Target, an archaeal YgiT-type zinc finger: MKPGLCQFCKGTMKEGKTEFIAHVRDQVIVIKDIPAFVCERCGEAWFSYETSEKIDKVMQDVHAGTICVRPLAAGEIELPA

Starting design, an 88-residue minibinder: SLIIAREARNFIQLAGQKMVYLVEERVEKGDKNAAEEGKKKLRADAKAIENAVDLQPELSPAEKEAIKQMVREDLDKYLKVIDRIAAN

Modelled complex:
Amino acid sequence: MKPGLCQFCKGTMKEGKTEFIAHVRDQVIVIKDIPAFVCERCGEAWFSYETSEKIDKVMQDVHAGTICVRPLAAGEIELPA
Amino acid sequence: SLIIAREARNFIQLAGQKMVYLVEERVEKGDKNAAEEGKKKLRADAKAIENAVDLQPELSPAEKEAIKQMVREDLDKYLKVIDRIAAN
């Protein structure tokens, strides 16, 4: 089911793509190109129920080590004191 | 840390959004208990997250409380949506 108005603020929802970022063990995991509705007013991203279930399944498989993850180059910087 | 905060907020986002859809479906079917049962379940999920935060040895007491407050704030947003659905 796709929302027409934002459930938080009644802003217009715009169809788009987003990322889901999680940490598993010593890795940063990025699930890319996730379909979502993004509120033009408050910026909240809403996933359909089906999409949320897919994200949950992917994350379960990542935690279990039963899905291949493509390596990405990443850097980490600590803000100087 | 920001890592643990992100994971907690990710969980609440997915759980909360799914619960909103489930409650909406049940209300449409005339289930008068949908909102109260949904809120109870989502509160339990949030409490489980807070308990997991408390068990993280790398977090200071101040960090633990800050993350738990973020969880409560995110939870409250979804609880308000659920209440609005039931009042419709």
């Amino acid at each position: 089911m796709k929302p027409g108005l934002c459930q938080f603020c009644k802003g217009t929802m715009k169809e788009g793509k987003t990322e889901f970022i999680a940490h598993v063990r010593d890795q940063v995991i990025v699930i890319k190109d996730i379909p979502a509705f993004v509120c033009e007013r408050c910026g909240e991203a809403w996933f359909s129920y089906e999409t949320s279930e897919k994200i949950d399944k992917v994350m379960q498989d990542v935690h279990a080590g039963t899905i291949c993850v493509r390596p990405l180059a990443a850097g980490e910087i600590e803000l100087p004191a | 840390s920001l890592i643990i905060a992100r994971e907690a907020r990710n969980f609440i986002q997915l759980a909360g959004q799914k619960m909103v859809y489930l409650v909406e479906e049940r209300v449409e079917k005339g289930d008068k208990n949908a909102a109260e049962e949904g809120k109870k379940k989502l509160r339990a999920d949030a409490k489980a997250i807070e308990n997991a935060v408390d068990l993280q040895p790398e977090l200071s007491p101040a960090e633990k409380e800050a993350i738990k407050q973020m969880v409560r704030e995110d939870l409250d947003k979804y609880l308000k949506v659920i209440d609005r659905i039931a009042a419709n």

The site spanned a target strand from Phe20 to His23, a stretch from Glu44 to Ser48, the helix beginning at Tyr49, and a loop bearing Gln7 and Phe8. Binder helix 1 made most of the contacts, while helix 3 reached that loop, Glu44 and Trp46. All structures and binding outcomes here were computer predictions, not measurements.

## Mutant 1: E7H+Q13F+Y78M

Binder Glu7 lay against target His23, Gln13 hydrogen-bonded to the target's Ala45 backbone, and Tyr78 touched target Phe8 and Trp46. Predicted affinity stayed about level. His7 added target Ala22 and a bond to the His23 backbone, Phe13 traded its hydrogen bond for contact with target Phe8 and Glu44, and Met78 kept both partners. Gains and losses may have cancelled, and the starting design remained the current lead.

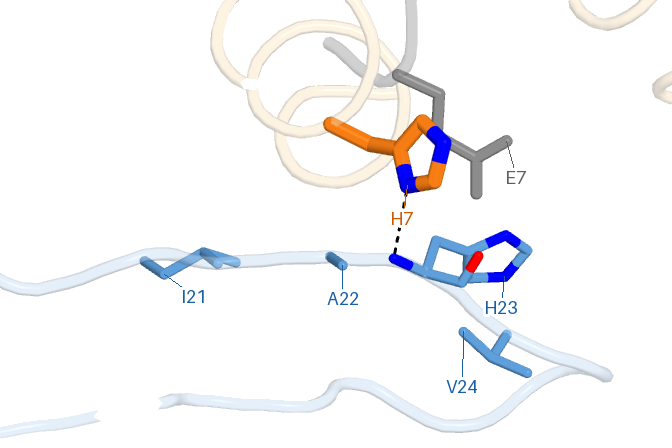
E7H beside target Ile21 to Val24, with the old side chain gray, the new one orange and target residues blue. The close-ups each come from a single predicted structure, whose polar contacts are dashed; the discussion ignores those that don't recur across predictions.

## Mutant 2: I3L

Near the start of helix 1, Ile3 rested on target His23. The mutant ranked about the same and was not kept. Leucine met the same histidine, suggesting that either branched shape fitted.

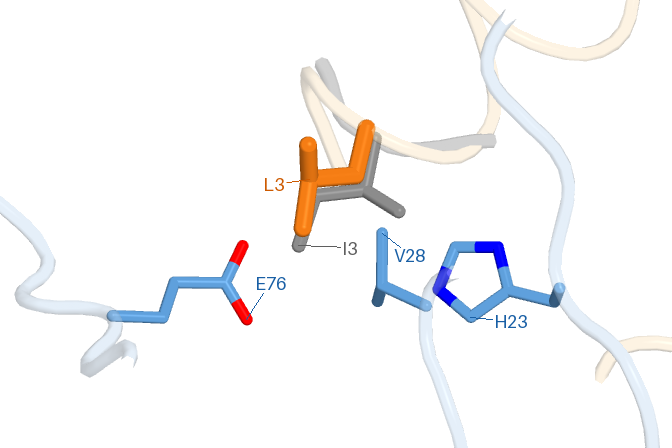
I3L with target His23, Val28 and Glu76, the old binder overlaid on the new pose.

## Mutant 3: E7Q+R84K

Binder Glu7 touched target His23, and Arg84 in helix 3 hydrogen-bonded to target Gln7. Predicted binding was essentially unchanged, so the current lead stood. The new glutamine bonded to both backbone and side chain of target His23, perhaps offsetting the shorter Lys84, which made no lasting contact.

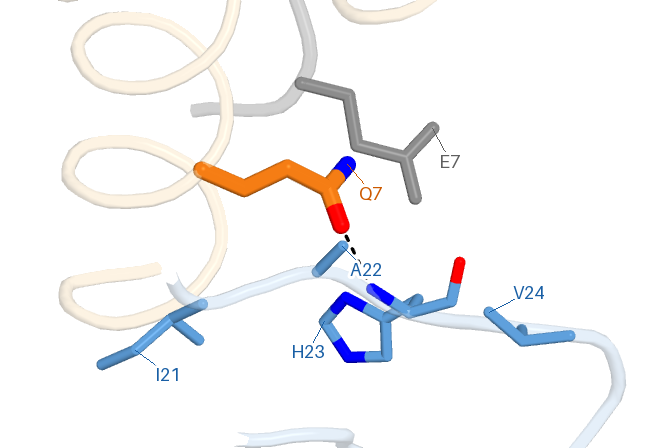
E7Q next to target Ile21, Ala22, His23 and Val24.

## Mutant 4: N10E+Q17F+L22Y

Binder Asn10 touched target Phe20 and bonded to the Ile21 backbone. Binder Gln17 bonded to the target backbone at Ala45 and Phe47 and touched Trp46, while Leu22 met target Tyr49. This mutant ranked far worse. It could not be placed reliably on the target. Replacing the asparagine amide with a longer, charged group was one plausible cause, though the mutations were not separated.

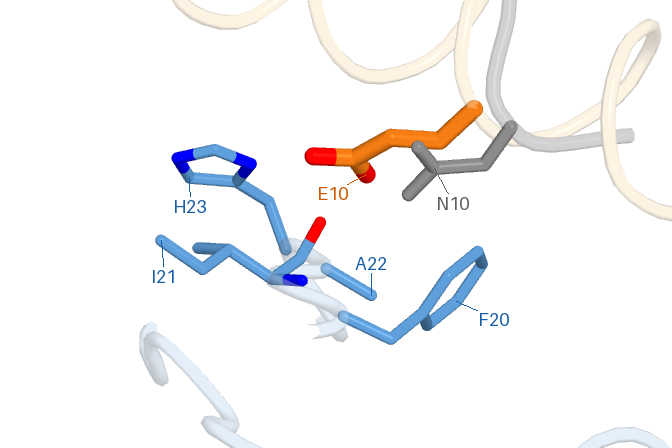
N10E and the target strand from Phe20 to His23.

## Mutant 5: E7I+K18M+V81E

Binder Lys18 formed salt bridges with target Glu53 and Asp56 and touched Tyr49 and Ser52. Glu7 met target His23, and Val81 met target Gln7 and Phe8. Predicted affinity fell. Ile7 spread along the target strand, but Met18 retained only Ser52, Glu81 lost Phe8, and binder Arg84 lost its hydrogen bonds. The missing salt bridges or the new charge near an aromatic ring could have been responsible.

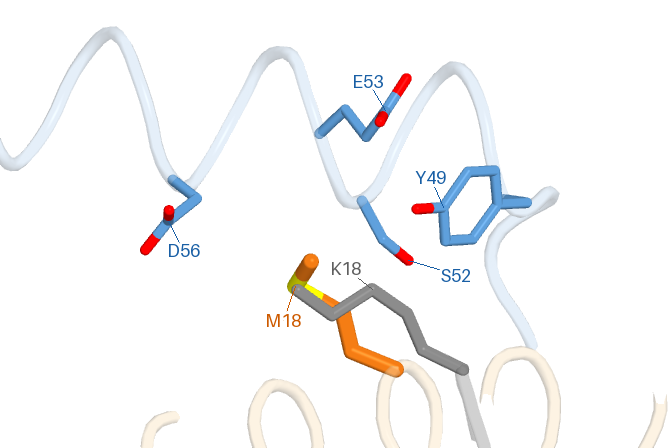
K18M facing target Tyr49, Ser52, Glu53 and Asp56.

## Mutant 6: Q17M+K18M

Binder Gln17 supplied hydrogen bonds to the target backbone, and its neighbour Lys18 paired with target Glu53 and Asp56. By the model, the double mutant was less likely to bind. No dependable arrangement emerged. Sharing K18M with the previous mutant made the lost charge a suspect, without clearing Q17M.

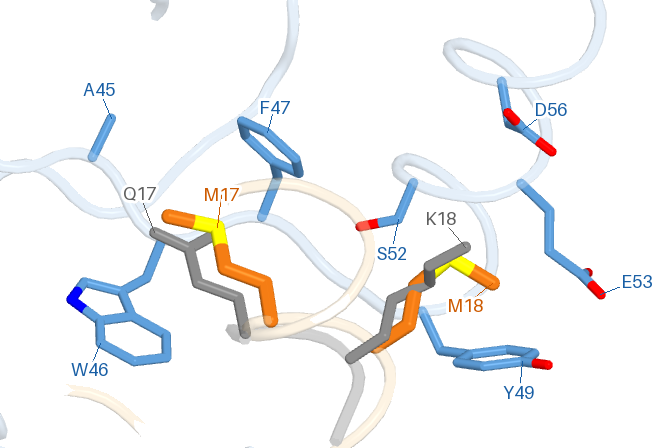
Q17M+K18M among target residues including Trp46, Phe47, Glu53 and Asp56.

## Mutant 7: R6V+L14A+V20S

Binder Leu14 nestled among target Phe20, Phe47, Ser52 and Ile55, with Arg6 on target Ile21 and Val20 on target Trp46. The mutant was predicted to bind worse. Val6 still touched Ile21, but Ala14 reached only Phe20, and Ser20 merely grazed the target. The smaller side chains probably left hydrophobic surface poorly covered.

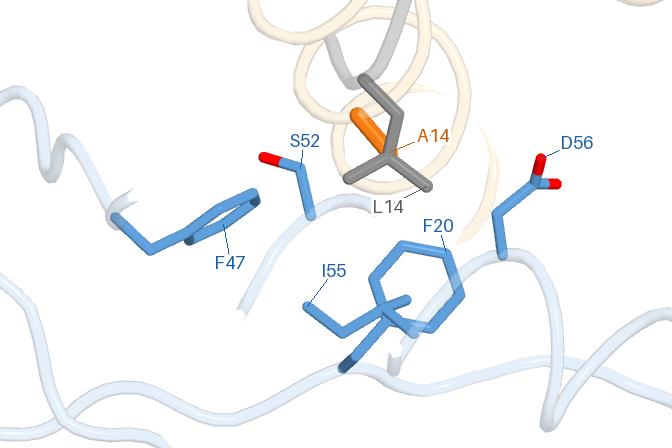
L14A amid target Phe20, Phe47, Ser52, Ile55 and Asp56.

## Mutant 8: L22V+E24D

Late in helix 1, Leu22 contacted target Tyr49 and Glu24 contacted target Met1. The ranking hardly moved, and neither mutation was retained. Val22 only brushed Tyr49, while Asp24 bonded to the Met1 backbone, so this end seemed tolerant of shorter side chains.

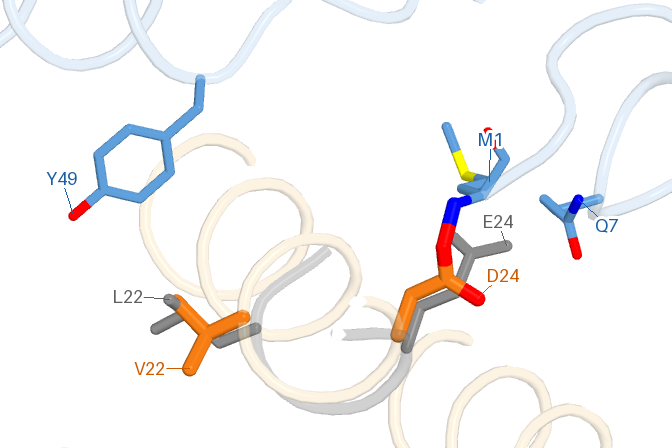
L22V+E24D with target Met1, Gln7 and Tyr49.

## Mutant 9: I3V+Y21H

Binder Ile3 touched target His23. Tyr21 lay against target Met1, Phe47, Ser48 and Tyr49 and bonded to the Phe47 backbone. Predicted affinity rose, making this the current lead. His21 bonded to the backbones of both Phe47 and Tyr49, and Val3 added target Val28. Elsewhere, binder Phe11 gained target Phe20, while Lys77 lost its salt bridge to target Glu44. The compact imidazole, with two ring nitrogens, may have suited the exposed backbone, but neither mutation was tested alone.

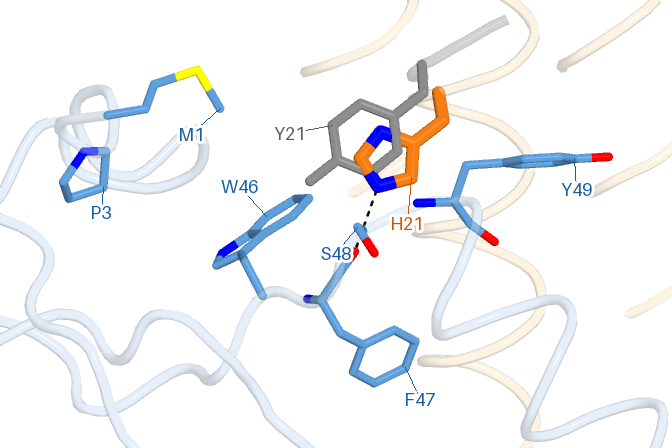
Y21H near target Met1, Pro3 and Trp46 to Tyr49.

## Mutant 10: K18S

In the current lead, Lys18 still paired with target Glu53 and Asp56 and touched Tyr49 and Ser52. Serine ranked worse. It kept only Tyr49, and some contacts early in helix 1 also disappeared. This single mutation supported the idea that the acidic target helix favored a long, positive side chain.

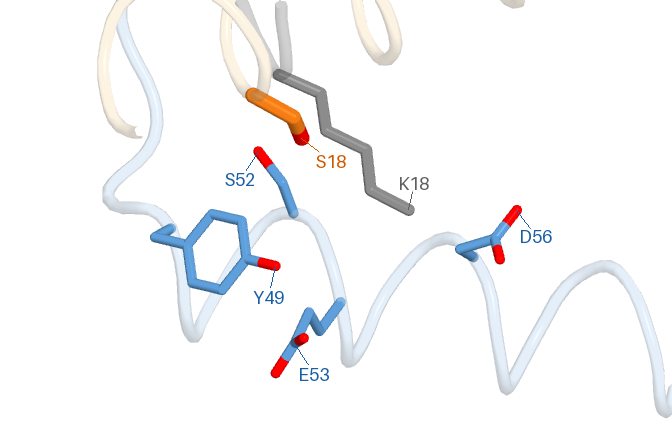
K18S opposite target Tyr49, Ser52, Glu53 and Asp56.

## Mutant 11: R9K

Arg9 in helix 1 had no persistent partner on the target. With lysine there, predicted affinity held steady, and the mutation was dropped. Lys9 did form a salt bridge with target Glu44, but such a pair may add little if it remains exposed to water.

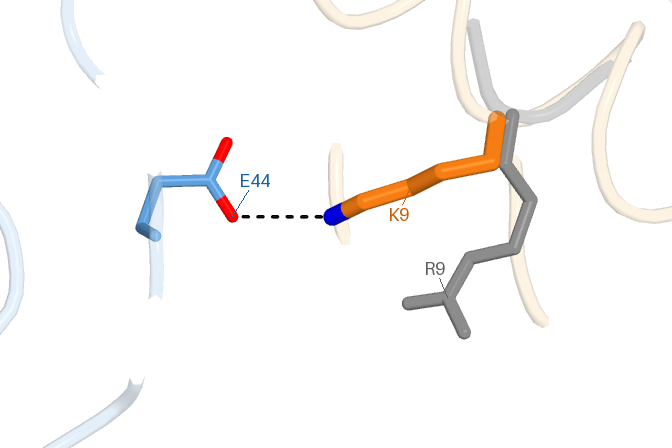
R9K alongside target Glu44.

## Mutant 12: E7F+Y78F

By now binder Glu7 touched target Ile21, Ala22 and His23, hydrogen-bonding to the last through both backbone and side chain. Tyr78 rested on target Phe8 and Trp46. Predicted affinity fell sharply. The model found no trustworthy placement. A bulky Phe7 unable to hydrogen-bond was a possible cause, though loss of the Tyr78 hydroxyl could not be excluded.

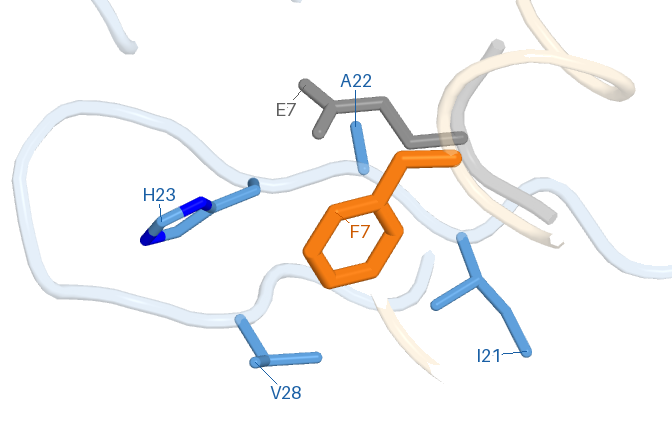
E7F with target Ile21, Ala22, His23 and Val28.

## Mutant 13: L2N

Leu2, at the tip of helix 1, only skimmed target Glu76. The mutant ranked better and became the current lead. Asn2 had no stable contact with the target, so the contacts did not explain the gain.

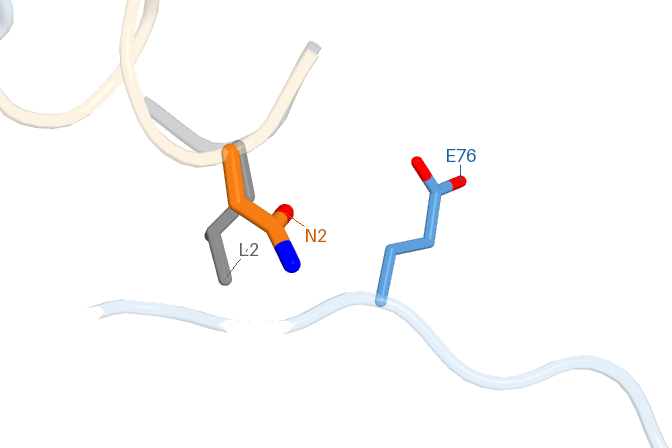
L2N shown with target Glu76.

## Mutant 14: I4M+E7H+Q17I

Binder Ile4 scarcely reached target His23, while Glu7 touched target Ala22 and bonded to His23. Gln17 lay on target Trp46 and Phe47, bonding to Glu44 and the Ala45 and Phe47 backbones. The mutant was predicted to bind better, and all three mutations entered the current lead.

Met4 settled against His23, and His7 kept the backbone bond there. Ile17 gave up the hydrogen bonds but stayed on both aromatic residues, while binder Phe11 gained target Met59 and Val20 regained target Trp46. Added hydrophobic contact plausibly outweighed the lost bonds, although no single mutation could be credited.

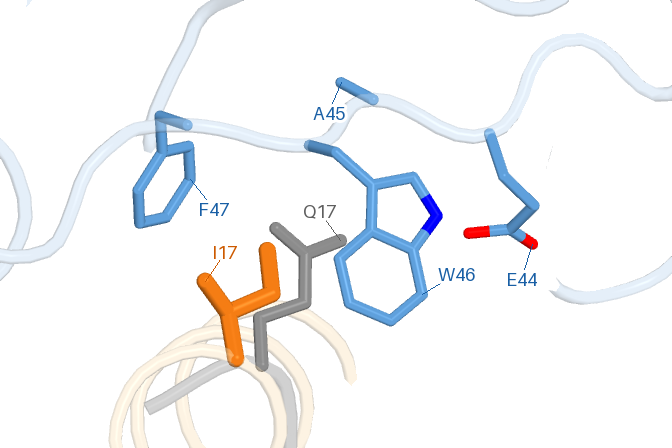
Q17I against target Glu44, Ala45, Trp46 and Phe47.

## Mutant 15: H7S

Binder His7 contacted target Ala22 and His23 and bonded to the latter's backbone. The model found serine about as likely to bind, and histidine stayed. Ser7 reproduced those contacts, suggesting that the ring was dispensable.

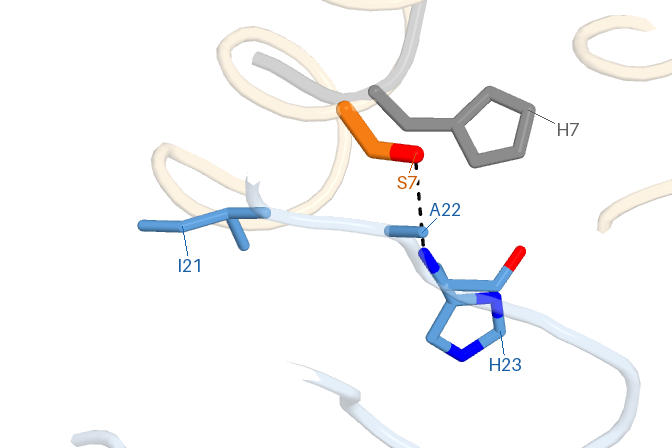
H7S beside target Ile21, Ala22 and His23.

## Mutant 16: L14P+K18H

Binder Leu14 sat among target Phe20, Phe47, Ser52 and Ile55, while Lys18 touched target Tyr49 and paired with Glu53 and Asp56. The mutant ranked far worse. Its position on the target was uncertain. Proline probably distorted helix 1, and a shorter, mostly neutral histidine would be a poor substitute in the salt bridges.

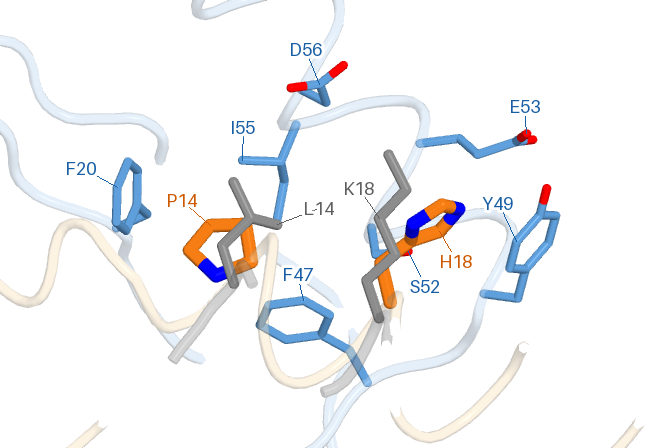
L14P+K18H with target residues including Phe20, Phe47, Glu53, Ile55 and Asp56.

## The final design and the target's preferences

Mutant 14 was the best overall, carrying L2N+I3V+I4M+E7H+Q17I+Y21H. It ranked far better than the start, with a confidently predicted interface.

Final sequence: SNVMARHARNFIQLAGIKMVHLVEERVEKGDKNAAEEGKKKLRADAKAIENAVDLQPELSPAEKEAIKQMVREDLDKYLKVIDRIAAN

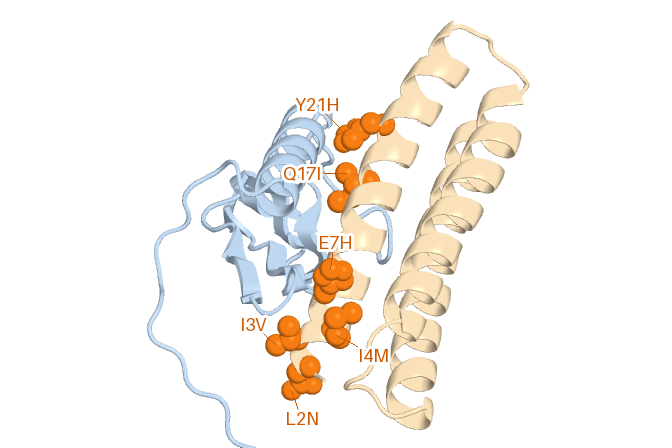
The final complex, with the target pale blue, the binder pale orange and side chains changed from the start as orange spheres.

The predictions favored a helix with a hydrophobic centre: Leu14 among target Phe20, Phe47 and Ile55, Phe11 on target Phe20 and Met59, and Ile17 and Val20 on target Trp46. Beside it, they favored a long, positive Lys18 facing target Glu53 and Asp56.

Polar binder side chains met the target backbone on either side, with Asn10 bonding to Ile21, His21 to Phe47 and Tyr49, and position 7 to His23. Position 7 accepted glutamate, glutamine, histidine or serine. Nonpolar Val3 and Met4 covered target Val28 and His23, and Asn2 was preferred for unclear reasons. From helix 3, Tyr78 and Val81 covered target Phe8.

The clearest thing to avoid, by the model, was removing the charge at binder position 18. Alanine or proline at 14, isoleucine or phenylalanine at 7, and glutamate at 10 or 81 also looked unfavorable, though each was seen only alongside other mutations.